# Substitutions in a minibinder against a DUF2795 domain-containing protein

The target is a DUF2795 domain-containing protein from Streptomyces.

Target sequence: MGKINNPIELQKALGGVDYPADRDTLVENAKKKGAKEEVVKELSALKKDRFDGPDDVSRAVFGKGG

Starting binder sequence: PSLMERMRLTAEFNERLLDFLIALGRAARNPAREGEAREPVREFREVQARARGVPELQANAREAREVWTATYPGSSTAQRILREAFQ

In silico complex, binder last:
């Protein structure tokens, strides 16, 4: 099962999101943008529920702490 | 470049792009953090230069520029960082 390796795929899925945003908002936006299933699944699996920007989302998805 | 070199370069390109994206977003939200983007910008420009012979990575760089320019339209700090990264 593939996972997201390309940061651009995630950022395209997040286009148009107003921040701060919760996980459900990100998932709905990704679906609206036609994101691949693995992108939607990764967003749905996030444990954090409040994101202050697309960089914050990328850190959570790709495992960049701090 | 060999297959293994292209795979390593692709992985490095994606990692530098991610570091750059994170620094860009932090600076867009907090302009005082613009200085933190200097190393990520330098490293991304370096990997971009090494990836000139890899058309897929060049297309990815162009797409990243387009997407992220549109992501921070009201941040002069972010637009400045993007201009520097994609010179």
């Amino acid at each position: 099962m593939g996972k997201i390796n390309n940061p651009i795929e995630l950022q395209k899925a997040l286009g148009g999101v107003d921040y701060p945003a919760d996980r459900d908002t990100l998932v709905e936006n990704a679906k609206k943008k036609g994101a691949k299933e693995e992108v939607v699944k990764e967003l749905s699996a996030l444990k954090k529920d409040r994101f202050d920007g697309p960089d914050d989302v990328s850190r959570a998805v790709f495992g960049k702490g701090g | 470049p060999s297959l293994m070199e292209r795979m390593r370069l692709t992985a490095e390109f994606n990692e530098r792009l991610l570091d750059f994206l994170i620094a860009l977003g932090r600076a867009a939200r907090n302009p005082a953090r613009e200085g933190e983007a200097r190393e990520p910008v330098r490293e991304f420009r370096e990997v971009q230069a090494r990836a000139r012979g890899v058309p897929e990575l060049q297309a990815n760089a162009r797409e990243a520029r387009e997407v992220w320019t549109a992501t921070y339209p009201g941040s002069s700090t972010a637009q400045r960082i993007l201009r520097e990264a994609f010179q």

All structures and effects described here come from comparing computed predictions, and none has been measured.

## N14R and L17P

The model suggests that N14R with L17P leaves affinity far lower than before. In the binder's first helix, Arg14 keeps the hydrogen bond that Asn14 makes to the backbone of target Asn5, but Pro17 gives up leucine's packing against target Pro7 and Ile8. Proline lacks a backbone amide hydrogen and may distort the helix. The starting design remains the incumbent.

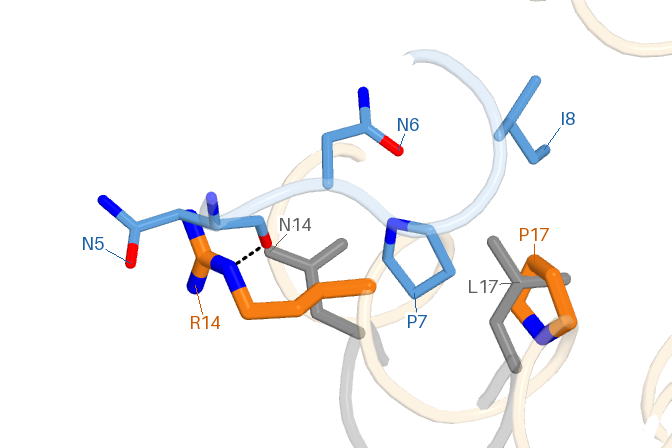
N14R and L17P beside target Asn5, Pro7 and Ile8, with old side chains in gray, new ones in orange and target residues in blue. Each close-up shows one of several predicted models, with close polar atoms joined by dashes; some don't hold up in repeat predictions, and the text doesn't count them.

## D19G and R29Y

Predicted affinity for the D19G and R29Y candidate drops sharply. In the incumbent, binder Asp19 and Arg29 form salt bridges from helix 1 to target Lys64 and Asp55, respectively. Neither replacement is charged, and the model cannot place this candidate reliably. Lost charge pairing is a plausible cause, and the incumbent stands.

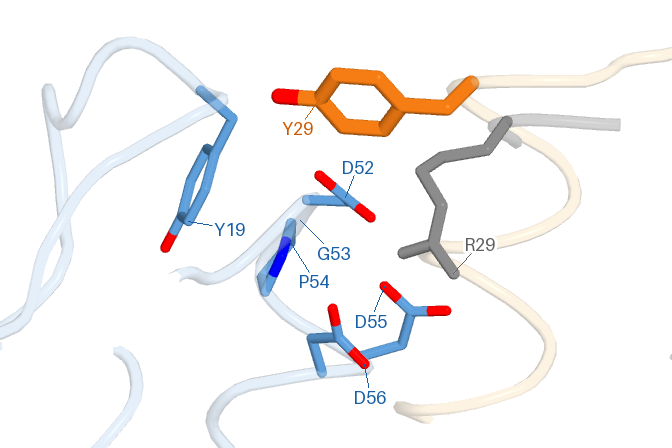
R29Y near target Asp52, Asp55 and Asp56.

## L17D and A64Y

L17D with A64Y is predicted to be affinity-reducing. Binder Asp17 still touches target Pro7 but loses Ile8, while Tyr64, in binder helix 3, keeps its contact with Ile8 and adds a hydrogen bond to target Asn6. The cost of a charge or a bulky ring beside this nonpolar patch may outweigh the new bond. Neither substitution is kept.

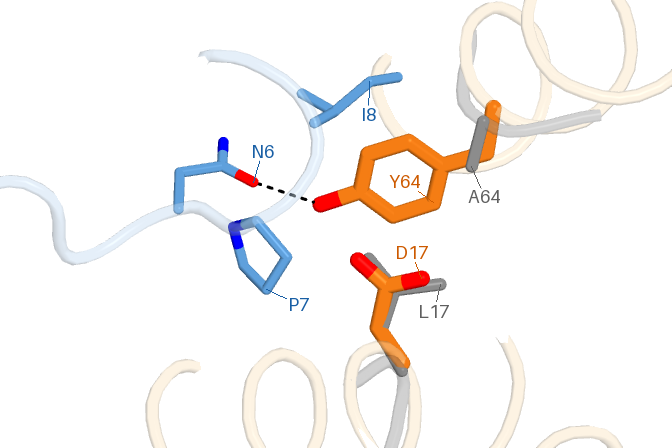
L17D and A64Y with target Asn6, Pro7 and Ile8.

## L21P and N60S

Given L21P and N60S, the model expects diminished binding. Binder Leu21 rests against target Gln11, which Pro21 only grazes, and binder Ser60 loses asparagine's faint contact with target Asn6 and Ile8. The salt bridge from binder Asp19 to target Lys64 also disappears, consistent with proline disturbing helix 1. The incumbent is unchanged.

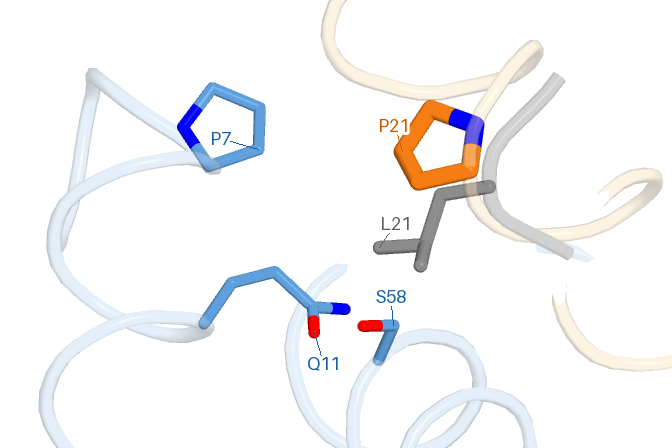
L21P with target Pro7, Gln11 and Ser58.

## L21M and N60D

The model suggests that L21M with N60D raises affinity. Binder Met21 leaves target Gln11 for Asp55 and Ser58, and binder Asp60 settles against target Ile8, which asparagine only brushes. Binder Trp68 also gains contact with target Pro7 and Ile8. This broader packing may explain the gain, although neither substitution is tested alone. The candidate becomes the incumbent.

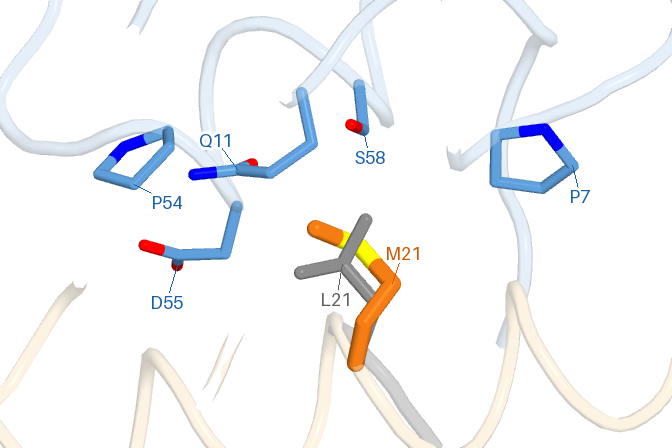
L21M with target Gln11, Asp55 and Ser58.

## R29H and A64L

Predicted affinity for the R29H and A64L candidate falls steeply. Binder Arg29 lies against target Asp52 and pairs with Asp55, whereas the shorter, mostly neutral histidine scarcely reaches Asp52 and forms no salt bridge. Binder Leu64 adds contact with target Gln11, but binder Asn14 loses its hydrogen bond to target Asn5. The polar losses probably outweigh the added packing, and the pair is discarded.

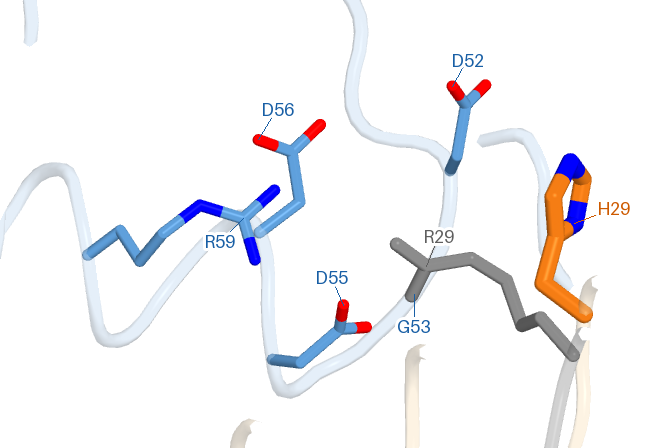
R29H with target Asp52, Asp55 and Arg59.

## N14Y, D19S, V67L and Y72M

The computed effect of N14Y, D19S, V67L and Y72M is affinity-reducing. Binder Tyr14 lies against target Asn6 and Pro7 without bonding to the Asn5 backbone. In a binder loop, Met72 loses the contact that the tyrosine ring makes with target Pro54. Binder Ser19 only skims target Lys64, and binder Leu67 keeps valine's partners, so positions 14 and 72 seem the likelier causes. The incumbent stays.

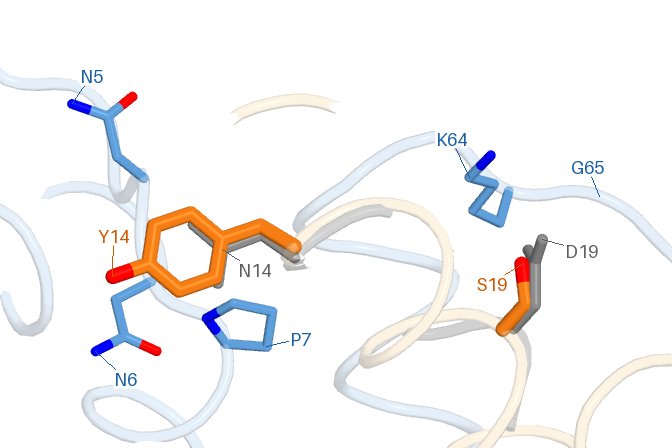
N14Y and D19S with target Asn5, Asn6, Pro7 and Lys64.

## N14Q and E63V

With N14Q and E63V, the model expects weaker binding. Binder Gln14, a methylene longer than asparagine, still touches target Pro7 but misses the Asn5 backbone. Binder Val63 preserves packing against target Ile8 and Lys12 but cannot reproduce glutamate's salt bridge to that lysine. A new hydrogen bond from binder Asp60 to target Asn6 apparently does not compensate, and the candidate is dropped.

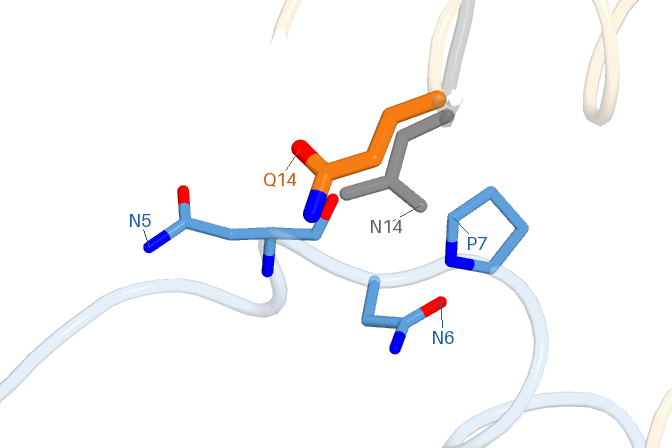
N14Q with target Asn5, Asn6 and Pro7.

## L17M and Y72W

The model suggests that L17M with Y72W leaves affinity below the incumbent's. Both binder positions keep their partners: Met17 touches target Pro7 and Ile8, and Trp72 touches target Pro54. Elsewhere, binder Met21, Asp60 and Trp68 lose contact with target Ser58, Ile8 and Pro7, respectively. The longer side chains may shift the surrounding fit, and neither is retained.

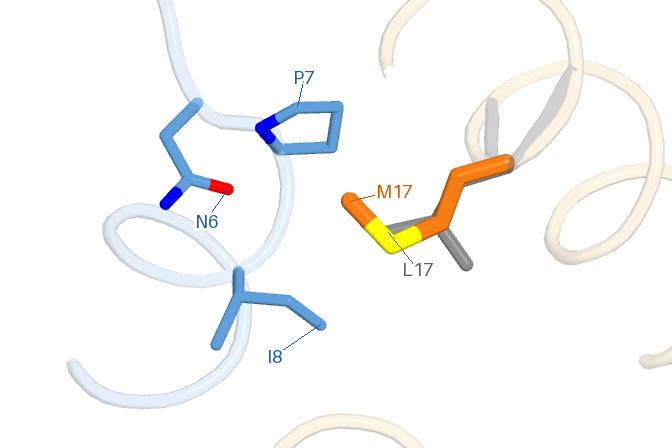
L17M with target Asn6, Pro7 and Ile8.

## G25T, E63Y, W68M and Y72R

Predicted affinity for the G25T, E63Y, W68M and Y72R candidate goes down greatly. The substitutions add a branched side chain near target Asp55, remove the charge paired with target Lys12, and replace the aromatic rings lying on target Ile8 and Pro54. No dependable bound arrangement emerges, so the loss cannot be traced to particular contacts. The incumbent holds.

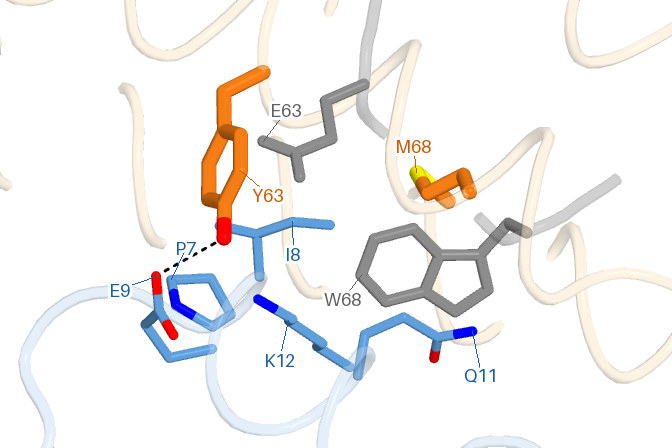
E63Y and W68M with target Pro7, Ile8, Gln11 and Lys12.

## L18F, G25L, A64Y and Y72M

Together, L18F, G25L, A64Y and Y72M are predicted to be strongly affinity-reducing. In the incumbent, binder Leu18 meets target Phe62, Gly25 lies near target Asp55, Ala64 meets target Ile8 and Tyr72 meets target Pro54. Enlarging the first three could crowd the interface, but the candidate's placement is too uncertain to show this. None is carried forward.

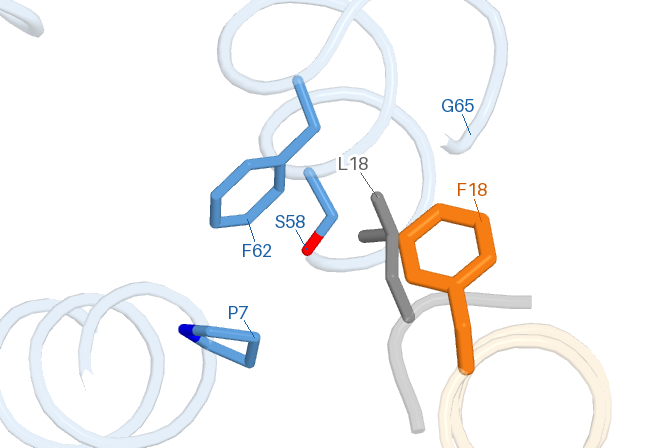
L18F with target Pro7, Ser58 and Phe62.

## L17G and W68L

Given L17G and W68L, the model expects greatly improved binding. Binder Gly17 makes no stable target contact, and binder Leu68 keeps target Ile8 while giving up tryptophan's contacts with Pro7 and Gln11. Other residues fill in: binder Leu18 and Met21 now reach target Pro7, and Met21 also meets target Ile8 as it leaves Ser58.

Removing bulk from both helices may let this nonpolar patch seat differently against the binder, although the separate contributions are unknown. This candidate becomes the incumbent.

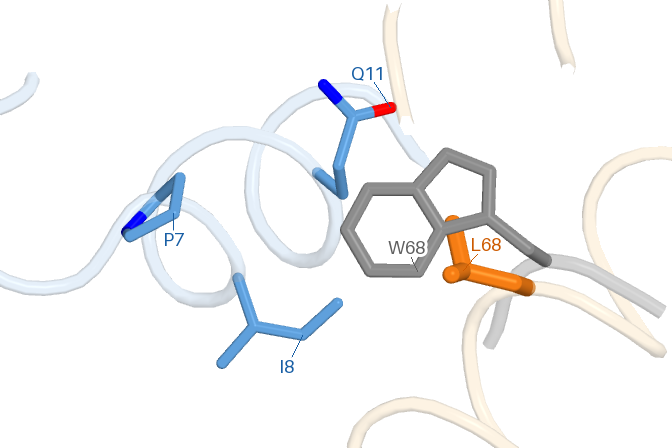
W68L with target Pro7, Ile8 and Gln11.

## L18V, M21F, I22E and E63V

The model suggests that L18V, M21F, I22E and E63V together lower affinity. Binder Phe21 adds contact with target Gln11, and binder Glu22 forms hydrogen bonds to target Ser58 and the Arg59 backbone. However, binder positions 18 and 22 both lose target Lys64, and binder Val63 forfeits the salt bridge to target Lys12. These lysine contacts may matter more than the additions. The incumbent is kept.

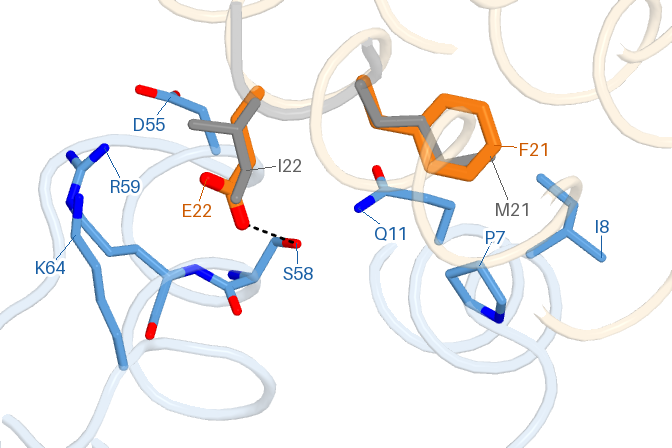
I22E and M21F with target Gln11, Ser58, Arg59 and Lys64.

## M21L, R26E, R33L and V54N

Predicted affinity for the M21L, R26E, R33L and V54N candidate stays about the same. Binder Leu21 keeps target Pro7 and trades Ile8 for Gln11. Binder Glu26 turns a like-charge approach to target Arg59 into a salt bridge, but it sits near the negative target Asp55, so the effects may cancel. Binder loop positions 33 and 54 make no stable target contact before or after. The incumbent is not replaced.

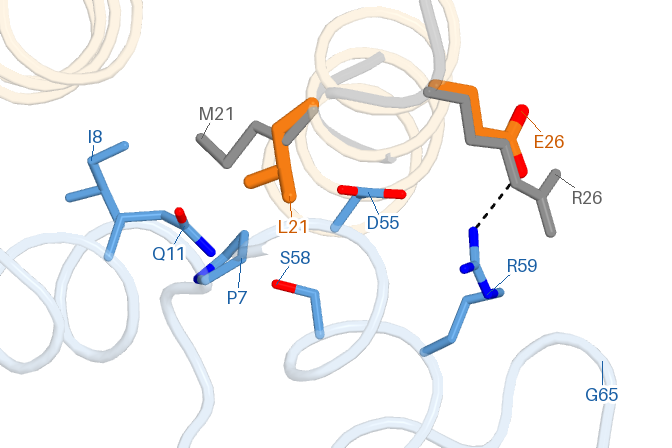
M21L and R26E with target Pro7, Gln11, Asp55 and Arg59.

## N14D and Y72L

The computed effect of N14D with Y72L is strongly affinity-reducing. Binder Asp14 loses the hydrogen bond to the backbone of target Asn5, plausibly because a carboxylate cannot donate one as asparagine's amide can, and it only grazes target Pro7. Binder Leu72 hardly reaches target Pro54, where tyrosine offers a flat ring to lie against. Both substitutions are discarded.

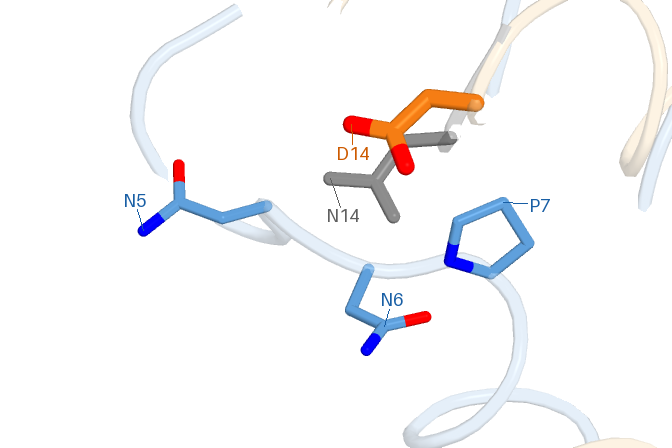
N14D with target Asn5, Asn6 and Pro7.

## M21L, E39I, E46R and D60N

Given M21L, E39I, E46R and D60N, the model expects improved binding. Binder Leu21 again trades target Ile8 for Gln11, and binder Glu63 regains contact with Ile8. Binder Asn60, like aspartate, only brushes target Asn6, while positions 39 and 46 in binder helix 2 have no stable target contact before or after. The contacts do not clearly explain the gain, especially as M21L also appears in a neutral candidate. All four substitutions are carried forward.

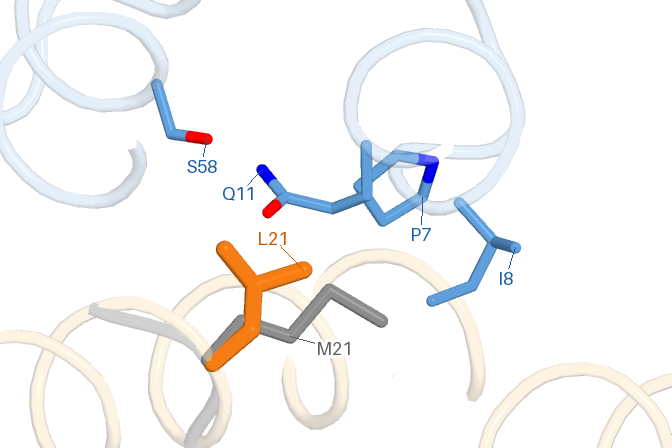
M21L with target Pro7, Ile8 and Gln11.

## The resulting design: L17G, E39I, E46R and W68L

This last candidate is the best overall, with predicted binding far stronger than that of the starting design and a confidently modelled interface. Binder positions 21 and 60 have returned to their original residues.

Final binder sequence: PSLMERMRLTAEFNERGLDFLIALGRAARNPAREGEARIPVREFRRVQARARGVPELQANAREAREVLTATYPGSSTAQRILREAFQ

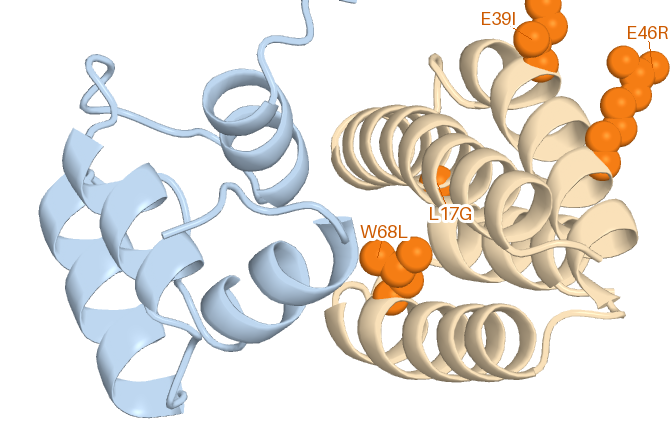
The final complex, with the target in pale blue, the binder in pale orange and side chains that differ from the start as orange spheres.

## What the predictions favor

The predictions favor small or medium aliphatic side chains around target Pro7 and Ile8, supplied by binder Leu18, Leu21, Ala64, Val67 and Leu68. The largest predicted gain comes from shrinking binder positions 17 and 68 together. Binder Leu18 and Ile22 extend the packing to target Arg59, Phe62 and Lys64.

Around this core, they favor specific partners: a short amide at binder position 14 for the backbone of target Asn5, arginine at 29 for target Asp55, glutamate at 63 for target Lys12, and tyrosine at 72 for target Pro54. Every candidate that alters one of these fares worse, though always alongside other substitutions. The final design also pairs binder Glu15 and Asp19 with target Lys64.

With the same caveat, the predictions disfavor proline within binder helix 1, larger residues in place of binder Gly25 or Ala64, and extra packing or hydrogen bonds gained at the expense of the salt bridges to target Asp55 and Lys12.